User: How can an antibody grip a surface that mixes lysines and glutamates with prolines and exposed backbone? The target is a helix-turn-helix transcriptional regulator from Pseudomonadota.

Target: MVDAGAAKSQLATGDRLIRLPDVASLVGICKTAIYKLVKSGSFPPPVKLGRASAWPEAEVIEYITAQRRSRHSRIR

Starting Fv: VH: QVQLQQSGPGLVKPSQTLSLTCTVAGGSTSWRLSQSSWIRQPAGKGLEWIGRIFGRRRTAYNPSLKSRVTISVDTSKNQFSLRLSSVTAEDTAVYYCARQDMYALPDPDNMDVWGKGTTVTVSS VL: AIRMTQSPSSLSASVGDRVTITCQASQDDLNVLNWYQQKPGKAPKLLIYVTDNLSTGVPSRFSGSGFGTDFTFTISSLQPEDIATYYCQQLDEEIRTFGQGTKLEIK

Backbone model:
């Protein structure tokens, strides 16, 4: 997960931008898999900060929640 | 299932702005994790991607059209729209809207949904 | 921007034939492709997503493969209802690019 200071700040705001290593860690898959999903339109696109890519943490969390909900619906 | 209904004028005069709207109906319609796109096809020619909007405000446009294109969302009406300014006869085409929602795992009904198309003619 | 070169532009084949359509990307940048079928007067229909995944309800005679810059779409045994124009679409995090299309006709 993220370090204690960063995690606390990021959970408090919901506007936090996170970078690919943190995205991969939160989703639980490798960076290459995240990148492929972004390209396919199956994962939220990054916000470009010059050459850098970052993601709103709230979108990543909502994506994870949506995937869990969809999986449970499919089992039924 | 999600369905897309297109609206807008079929005839536009040169130098004017083309405005088309796509209404999202049926199923669950959340906007935060959705990609909404516009594509066009001149008669007898191939498909040209115009651009997309992710969520309510994050856009990406075809570089060849970027200076003339605006895609926007009105969540209160469940609509997204295309504005293409300063049109010429070269903008005559069938215009399609399309949508992809990330709220479901690959679900055939929601994975890639297209409108039926709107024929737009740019003519004096 | 990445260019897609789709080949051939048109193709005529007999029922039962194996049909192959290719797309070549101008750069190797972890490319993945969608493949669409468009019948006259209709919106395009997604057949293959993310290079080699068959959309639900699409017959198993359709397949896709490839990596890097070279991608292939195959119909293993052509059927009369497969008359259509086929498009690849390169997928990128910002911009999408269609190939120019392949018009498939039955002899």
């Amino acid at each position: 997960m993220v370090d204690a200071g960063a995690a606390k700040s990021q959970l408090a705001t919901g506007d936090r931008l996170i970078r690919l290593p943190d995205v991969a860690s939160l989703v639980g898959i490798c960076k290459t898999a995240i990148y492929k999903l972004v390209k396919s339109g199956s994962f939220p696109p990054p916000v470009k900060l010059g050459r850098a890519s970052a993601w709103p943490e709230a979108e990543v969390i909502e994506y994870i929640t949506a995937q869990r909900r969809s999986r449970h619906s499919r089992i039924r | 299932q999600v369905q897309l209904q297109q609206s807008g004028p079929g005839l536009v005069k040169p130098s004017q702005t083309l405005s088309l709207t796509c209404t999202v109906a049926g199923g669950s319609t959340s906007w935060r994790l959705s990609q909404s796109s516009w594509i066009r096809q001149p008669a007898g020619k191939g498909l040209e991607w115009i651009g997309r909007i992710f969520g309510r405000r994050r856009t990406a446009y075809n570089p060849s059209l970027k200076s003339r294109v605006t895609i926007s969302v009105d969540t209160s009406k469940n609509q997204f729209s295309l504005r293409l300014s300063s049109v010429t006869a070269e903008d005559t085409a069938v215009y399609y809207c399309a949508r992809q929602d990330m709220y479901a795992l690959p679900d055939p009904d929601n994975m890639d949904v297209w409108g039926k198309g709107t024929t737009v003619t740019v003519s004096s | 921007a990445i260019r897609m070169t789709q080949s051939p532009s048109s193709l005529s084949a007999s029922v039962g034939d194996r049909v192959t359509i290719t797309c070549q990307a101008s750069q190797d940048d972890l490319n993945v492709l969608n493949w669409y079928q468009q019948k006259p007067g209709k919106a395009p229909k997604l057949l293959i997503y993310v290079t080699d995944n068959l959309s639900t309800g699409v017959p198993s005679r359709f397949s896709g493969s490839g990596f890097g810059t070279d991608f292939t779409f195959t119909i293993s045994s052509l059927q009369p209802e497969d008359i259509a124009t086929y498009y690849c679409q390169q997928l990128d995090e910002e911009i999408r690019t269609f190939g120019q299309g392949t018009k498939l006709e039955i002899k």

Expert: It has to reconcile charge pairing, hydrogen bonding and nonpolar packing. All structures and binding outcomes here are computed predictions, not measurements. H: and L: mark the antibody's heavy and light chains, unprefixed residues are the target's, and numbering is sequential along each chain.

User: Would adopting H:p.Arg32His with H:p.Leu105Val improve our hit?

Expert: No, a large setback is predicted. Originally, H:Arg32 forms a salt bridge with Glu62, while H:Leu105 lies against Arg71 and its backbone bonds to Ser70. Mostly neutral histidine probably weakens the charge pairing, but the variant cannot be placed reliably.

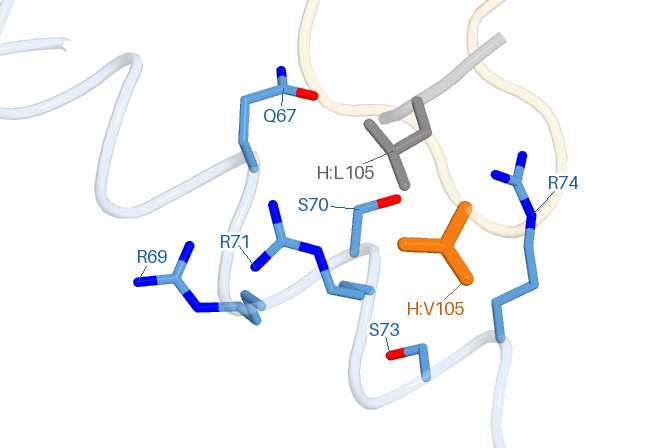
H:p.Leu105Val overlaid on the earlier pose near Ser70 and Arg71, with the old side chain gray, the new orange and target residues blue. Dashes in these pictures mark polar contacts in a single prediction; a bond that most other predictions lack is treated as absent in the text.

User: Would a variant with H:p.Leu33Phe, H:p.Ala104Leu, H:p.Pro106Val and L:p.Val32Gly lose grip?

Expert: Yes, its predicted grip loosens sharply. H:Leu33 nestles against Glu59, Glu62 and Tyr63, whereas the other three only graze the target. Phenylalanine might crowd that helix, though no dependable pose confirms it.

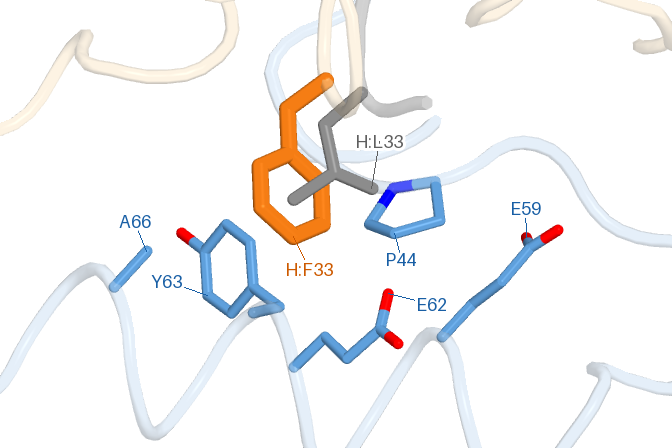
H:p.Leu33Phe beside Glu59, Glu62 and Tyr63.

User: Does H:p.Arg58Leu with H:p.Gln100Ser improve binding?

Expert: No, predicted binding worsens. H:Arg58 pairs with Glu59 and hydrogen-bonds to the Pro45 backbone, while H:Gln100 bonds to the Gly41 backbone. The new arrangement is uncertain, but leucine cannot make those polar contacts and serine may be too short.

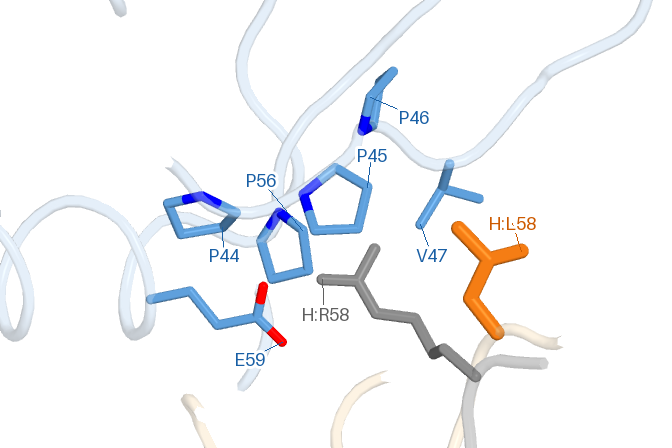
H:p.Arg58Leu beside Pro45, Val47 and Glu59.

User: Judge H:p.Phe54Leu, H:p.Tyr103Phe, H:p.Leu105Lys and L:p.Leu30His together: does binding drop?

Expert: Yes, modelled binding drops. In the running best, H:Phe54 covers Pro44 and Pro45, H:Tyr103 hydrogen-bonds to Glu62, and L:Leu30 touches Tyr35. With no clear new pose, thinner packing, the missing hydroxyl and a lysine near Arg71 are all possible causes.

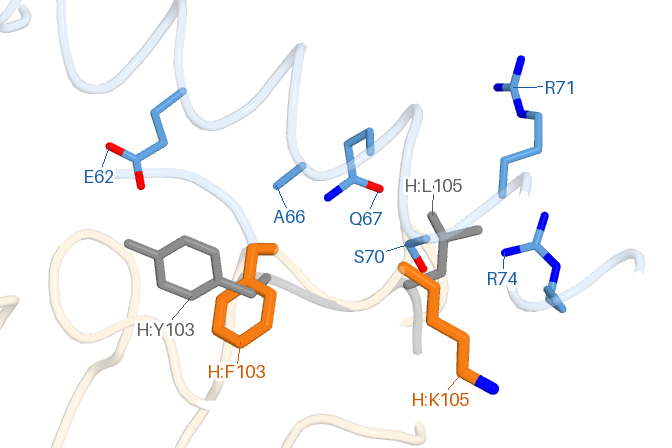
H:p.Leu105Lys and H:p.Tyr103Phe near Glu62, Ala66 and Arg71.

User: Would swapping the running best for the H:p.Asp112Glu, L:p.Glu93Ile variant improve our hit?

Expert: Yes, an improvement is predicted, and it becomes the running best. L:Glu93's salt bridge with Lys48 gives way to isoleucine packing against Tyr35, Val38, Lys39 and Pro46, and L:Val32 settles against Lys39. Covering this largely nonpolar patch plausibly outweighs the ion pair. Neither residue at H:112 makes lasting contact, although its contribution cannot be separated out.

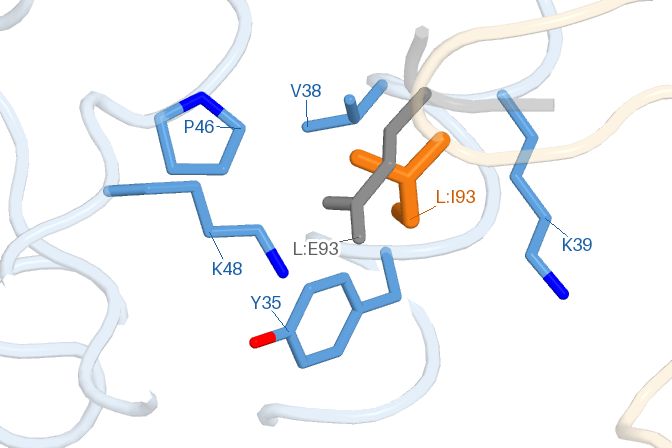
L:p.Glu93Ile among Tyr35, Val38, Lys39, Pro46 and Lys48.

User: Would adding H:p.Arg52Tyr, H:p.Pro106Arg, H:p.Pro108Leu and L:p.Glu94Lys cost grip?

Expert: Yes, the expected grip is far looser. The original residues touch the target faintly at most and the new pose is unresolved, so contacts do not explain this. Removing both prolines might make CDR-H3 floppier.

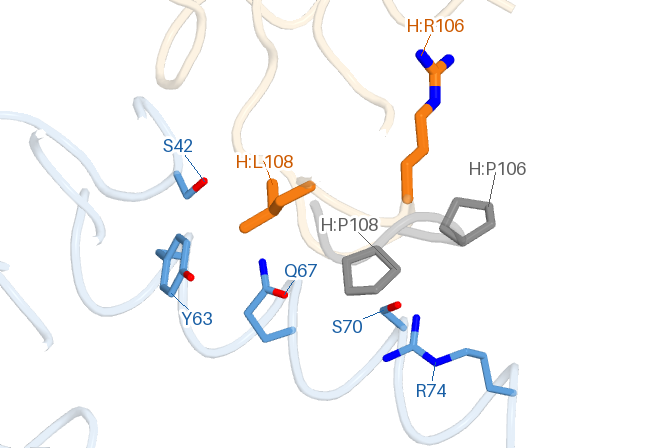
H:p.Pro106Arg and H:p.Pro108Leu overlaid on the earlier pose near Gln67, Ser70 and Arg74.

User: Do H:p.Arg32Pro, H:p.Leu33Val, H:p.Arg58Lys and L:p.Leu30Phe improve binding?

Expert: No, predicted binding is much worse, with no trustworthy pose. Proline cannot keep H:Arg32's salt bridge to Glu62, and valine has less reach toward Tyr63. Lysine retains H:Arg58's charge but may not span Glu59 and the Pro45 backbone.

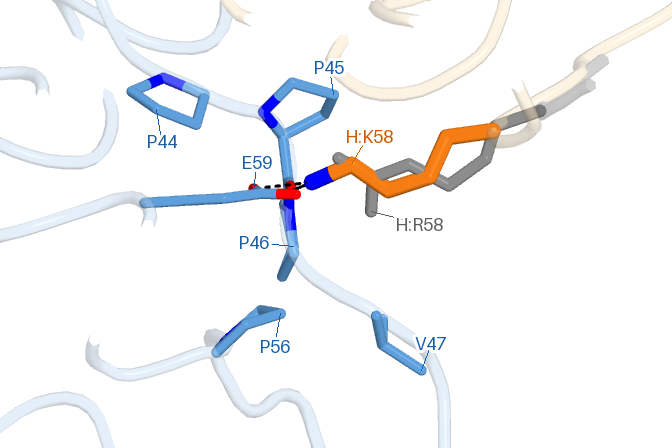
H:p.Arg58Lys near Pro45, Val47 and Glu59.

User: Judge H:p.Phe54Lys, H:p.Arg58Lys, L:p.Leu30Ile and L:p.Glu94Leu: does binding drop?

Expert: Yes, it is predicted to drop steeply. A flexible, charged side chain replaces the ring against Pro44 and Pro45, and the arginine facing Glu59 goes again. Either could hurt, but the variant's contacts remain undetermined.

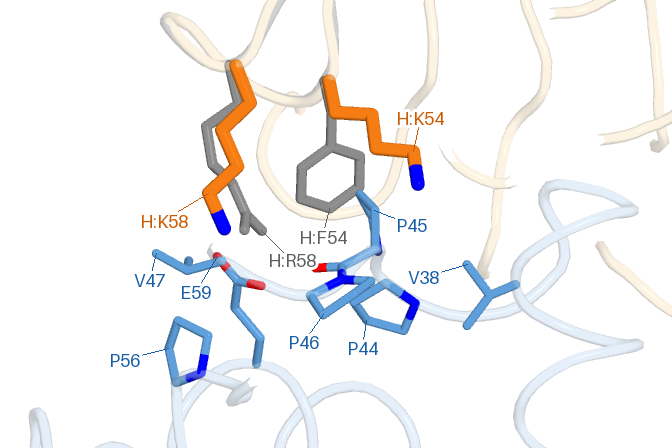
H:p.Arg58Lys and H:p.Phe54Lys overlaid on the earlier pose near Pro44, Pro45 and Glu59.

User: Would switching to H:p.Arg52Val, H:p.Tyr103His, H:p.Leu105Tyr and L:p.Leu30Ser improve our hit?

Expert: No, the prediction is a major setback. In the running best, H:Tyr103 rests on Glu62 and the L:Leu30 backbone bonds to Lys39, while the other two make little contact. Without a credible new pose, the cause stays open.

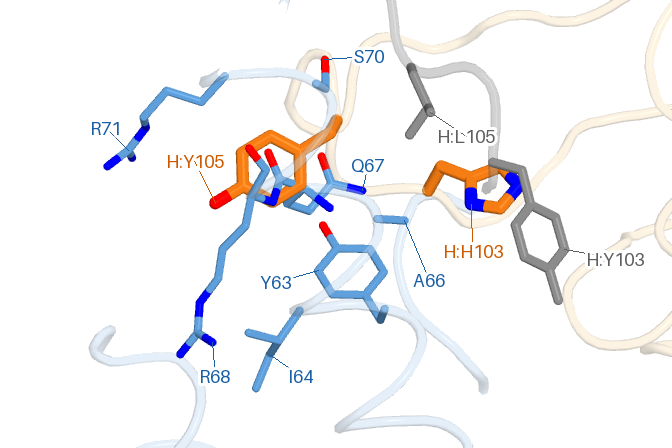
H:p.Tyr103His and H:p.Leu105Tyr overlaid on the earlier pose near Ala66, Gln67 and Ser70.

User: If the H:p.Phe54Pro, H:p.Leu105Val variant were made, would it lose grip?

Expert: Yes, its computed grip loosens greatly, and its placement is unclear. H:Leu105 has no stable contact in the running best, so suspicion falls on losing H:Phe54's packing against Pro44, Pro45 and Glu59. Proline could also distort CDR-H2.

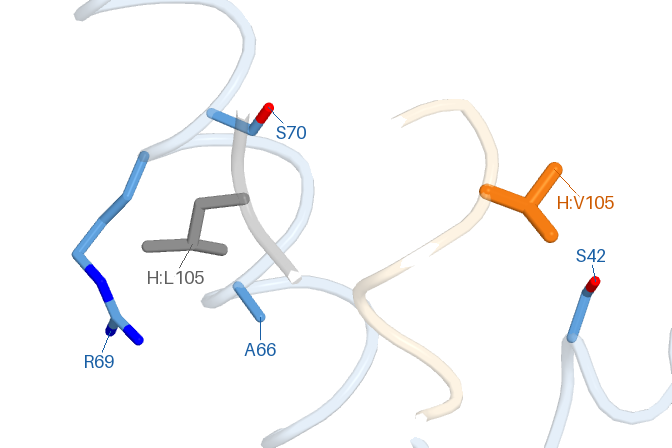
H:p.Leu105Val overlaid on the earlier pose near Ala66, Arg69 and Ser70.

User: Do H:p.Arg52Lys, H:p.Tyr103His, L:p.Leu30Val and L:p.Leu91Phe improve binding?

Expert: No, they make modelled binding far worse. H:His103 leaves Glu62, and L:Val30 loses the backbone bond to Lys39. L:Phe91 gains its own backbone bond there, but L:Ile93 slips off Tyr35 and Val38, suggesting that the light chain sits less snugly.

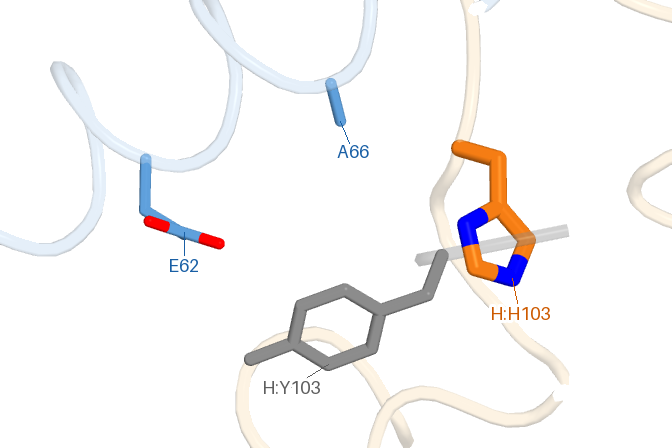
H:p.Tyr103His near Glu62 and Ala66.

User: Judge H:p.Phe54Leu with H:p.Arg58Phe: does binding drop?

Expert: Yes, predicted binding drops heavily, and no firm pose emerges. Phenylalanine cannot reproduce arginine's bonds to Glu59 and Pro45, while leucine probably covers the target's prolines less well than a flat ring.

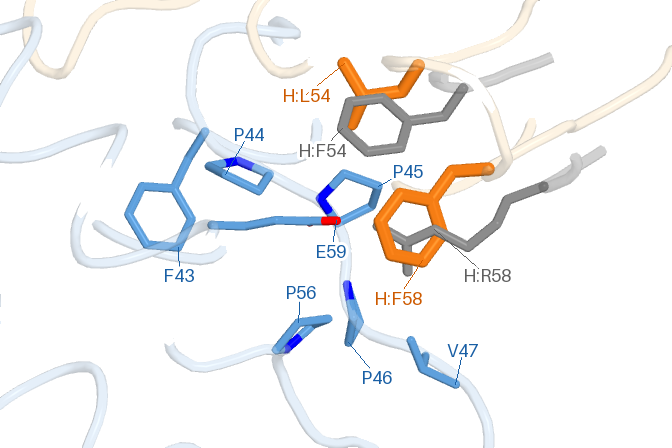
H:p.Arg58Phe and H:p.Phe54Leu beside Pro44, Pro45 and Glu59.

User: Would taking H:p.Met102Ser with L:p.Leu91Asp improve our hit?

Expert: No, a setback is expected. H:Met102 lies along Gly41 through Pro44; serine bonds to the Gly41 and Phe43 backbones but packs only against Phe43. L:Asp91 keeps Lys39 and loses Ser40. The antibody shifts, breaking H:Arg32's salt bridge and the bonds from H:Gln100 and L:Arg96 to target backbone. The new hydrogen bonds apparently fail to compensate.

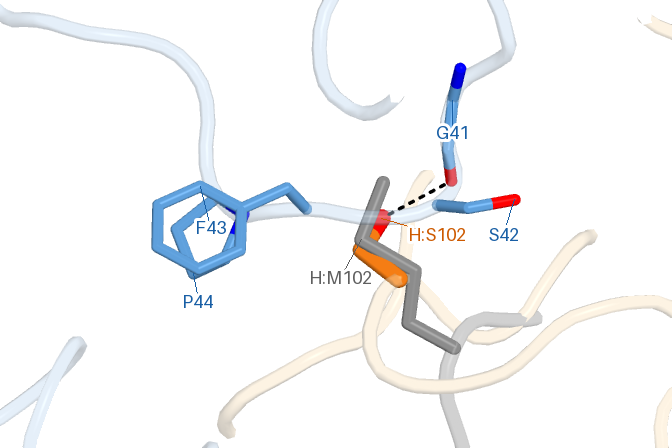
H:p.Met102Ser along Gly41, Ser42, Phe43 and Pro44.

User: Would a variant with H:p.Tyr103Pro, H:p.Ala104Pro, H:p.Pro106Glu and L:p.Leu30Asp lose grip?

Expert: No, its predicted grip tightens, making it the running best. H:Pro103 trades Glu62 for packing on Ser42 and a backbone bond to Gln67. H:Pro104 and H:Glu106 meet Ser70 and Arg71 respectively, where their predecessors hardly engage. H:Leu105 reaches Ile29, and L:Asp30 preserves the backbone bond to Lys39. The prolines may brace CDR-H3 and the acids may suit their basic surroundings, but no substitution is tested alone.

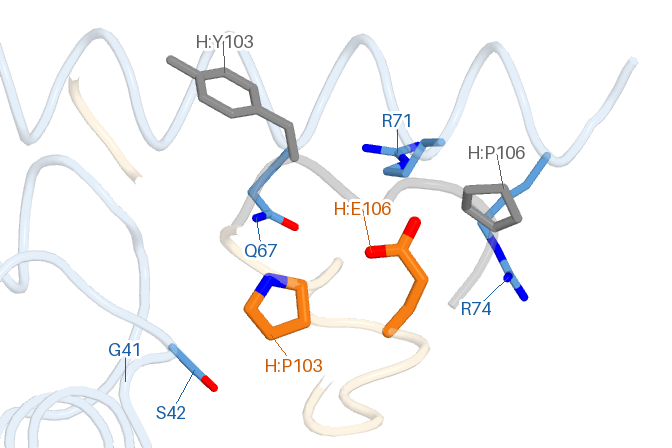
H:p.Tyr103Pro and H:p.Pro106Glu near Ser42, Gln67 and Arg71, with the old binder overlaid on the new pose.

User: Judge H:p.Asn110Met with H:p.Met111Lys: does binding drop?

Expert: No, predicted binding holds about steady, and the running best stays. H:Met110 leans on Ser40, which asparagine only brushes, and H:111 has no steady contact either way. The added packing brings no evident net benefit.

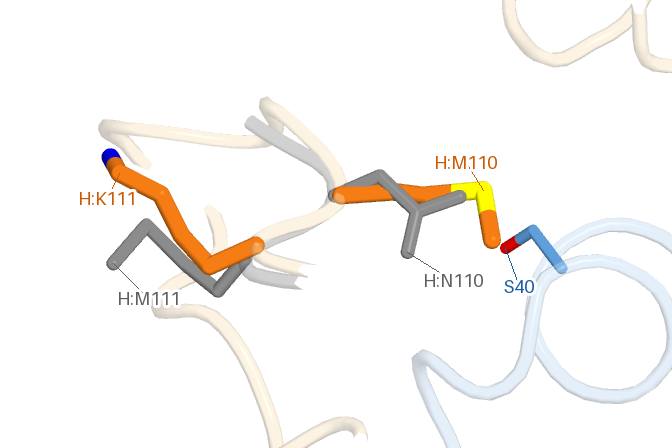
H:p.Asn110Met and H:p.Met111Lys with Ser40.

User: Which design comes out best, and what does this target want?

Expert: The best carries H:p.Tyr103Pro, H:p.Ala104Pro, H:p.Pro106Glu, H:p.Asp112Glu, L:p.Leu30Asp and L:p.Glu93Ile. Its predicted binding is far better than the starting design's, with moderate confidence in the interface.

Final Fv: VH: QVQLQQSGPGLVKPSQTLSLTCTVAGGSTSWRLSQSSWIRQPAGKGLEWIGRIFGRRRTAYNPSLKSRVTISVDTSKNQFSLRLSSVTAEDTAVYYCARQDMPPLEDPDNMEVWGKGTTVTVSS VL: AIRMTQSPSSLSASVGDRVTITCQASQDDDNVLNWYQQKPGKAPKLLIYVTDNLSTGVPSRFSGSGFGTDFTFTISSLQPEDIATYYCQQLDIEIRTFGQGTKLEIK

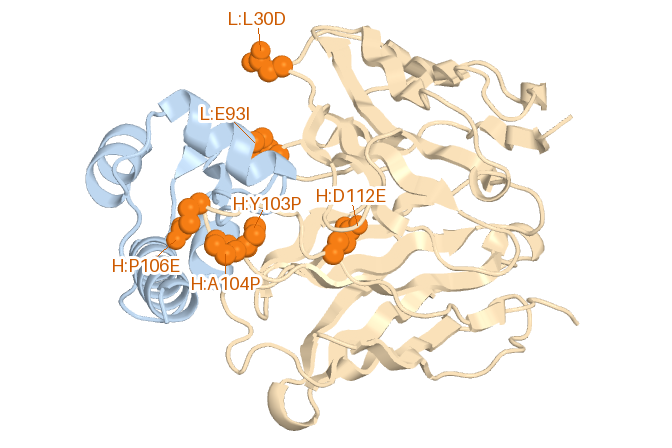
The final complex, with the target pale blue, the binder pale orange and side chains that differ from the start as orange spheres.

The predictions favor arginines at H:32 and H:58 facing Glu62 and Glu59, an aromatic ring at H:54 over Pro44 and Pro45, and methionine at H:102 along Ser42 to Pro44. They also favor a branched nonpolar residue at L:93 by Tyr35 and Val38, prolines at H:103 and H:104, and acids at H:106 and H:107 toward Arg71 and Arg74. H:Gln100 and L:Arg96 bond to target backbone, while Lys39 is held by the backbones of L:29 and L:30 and by packing from L:Val32 and L:Leu91.

They argue against replacing those arginines, removing the H:54 ring, or exchanging the nonpolar residues at H:102 and L:91 for short polar ones. Since every variant combines substitutions, each preference at a single position remains an inference.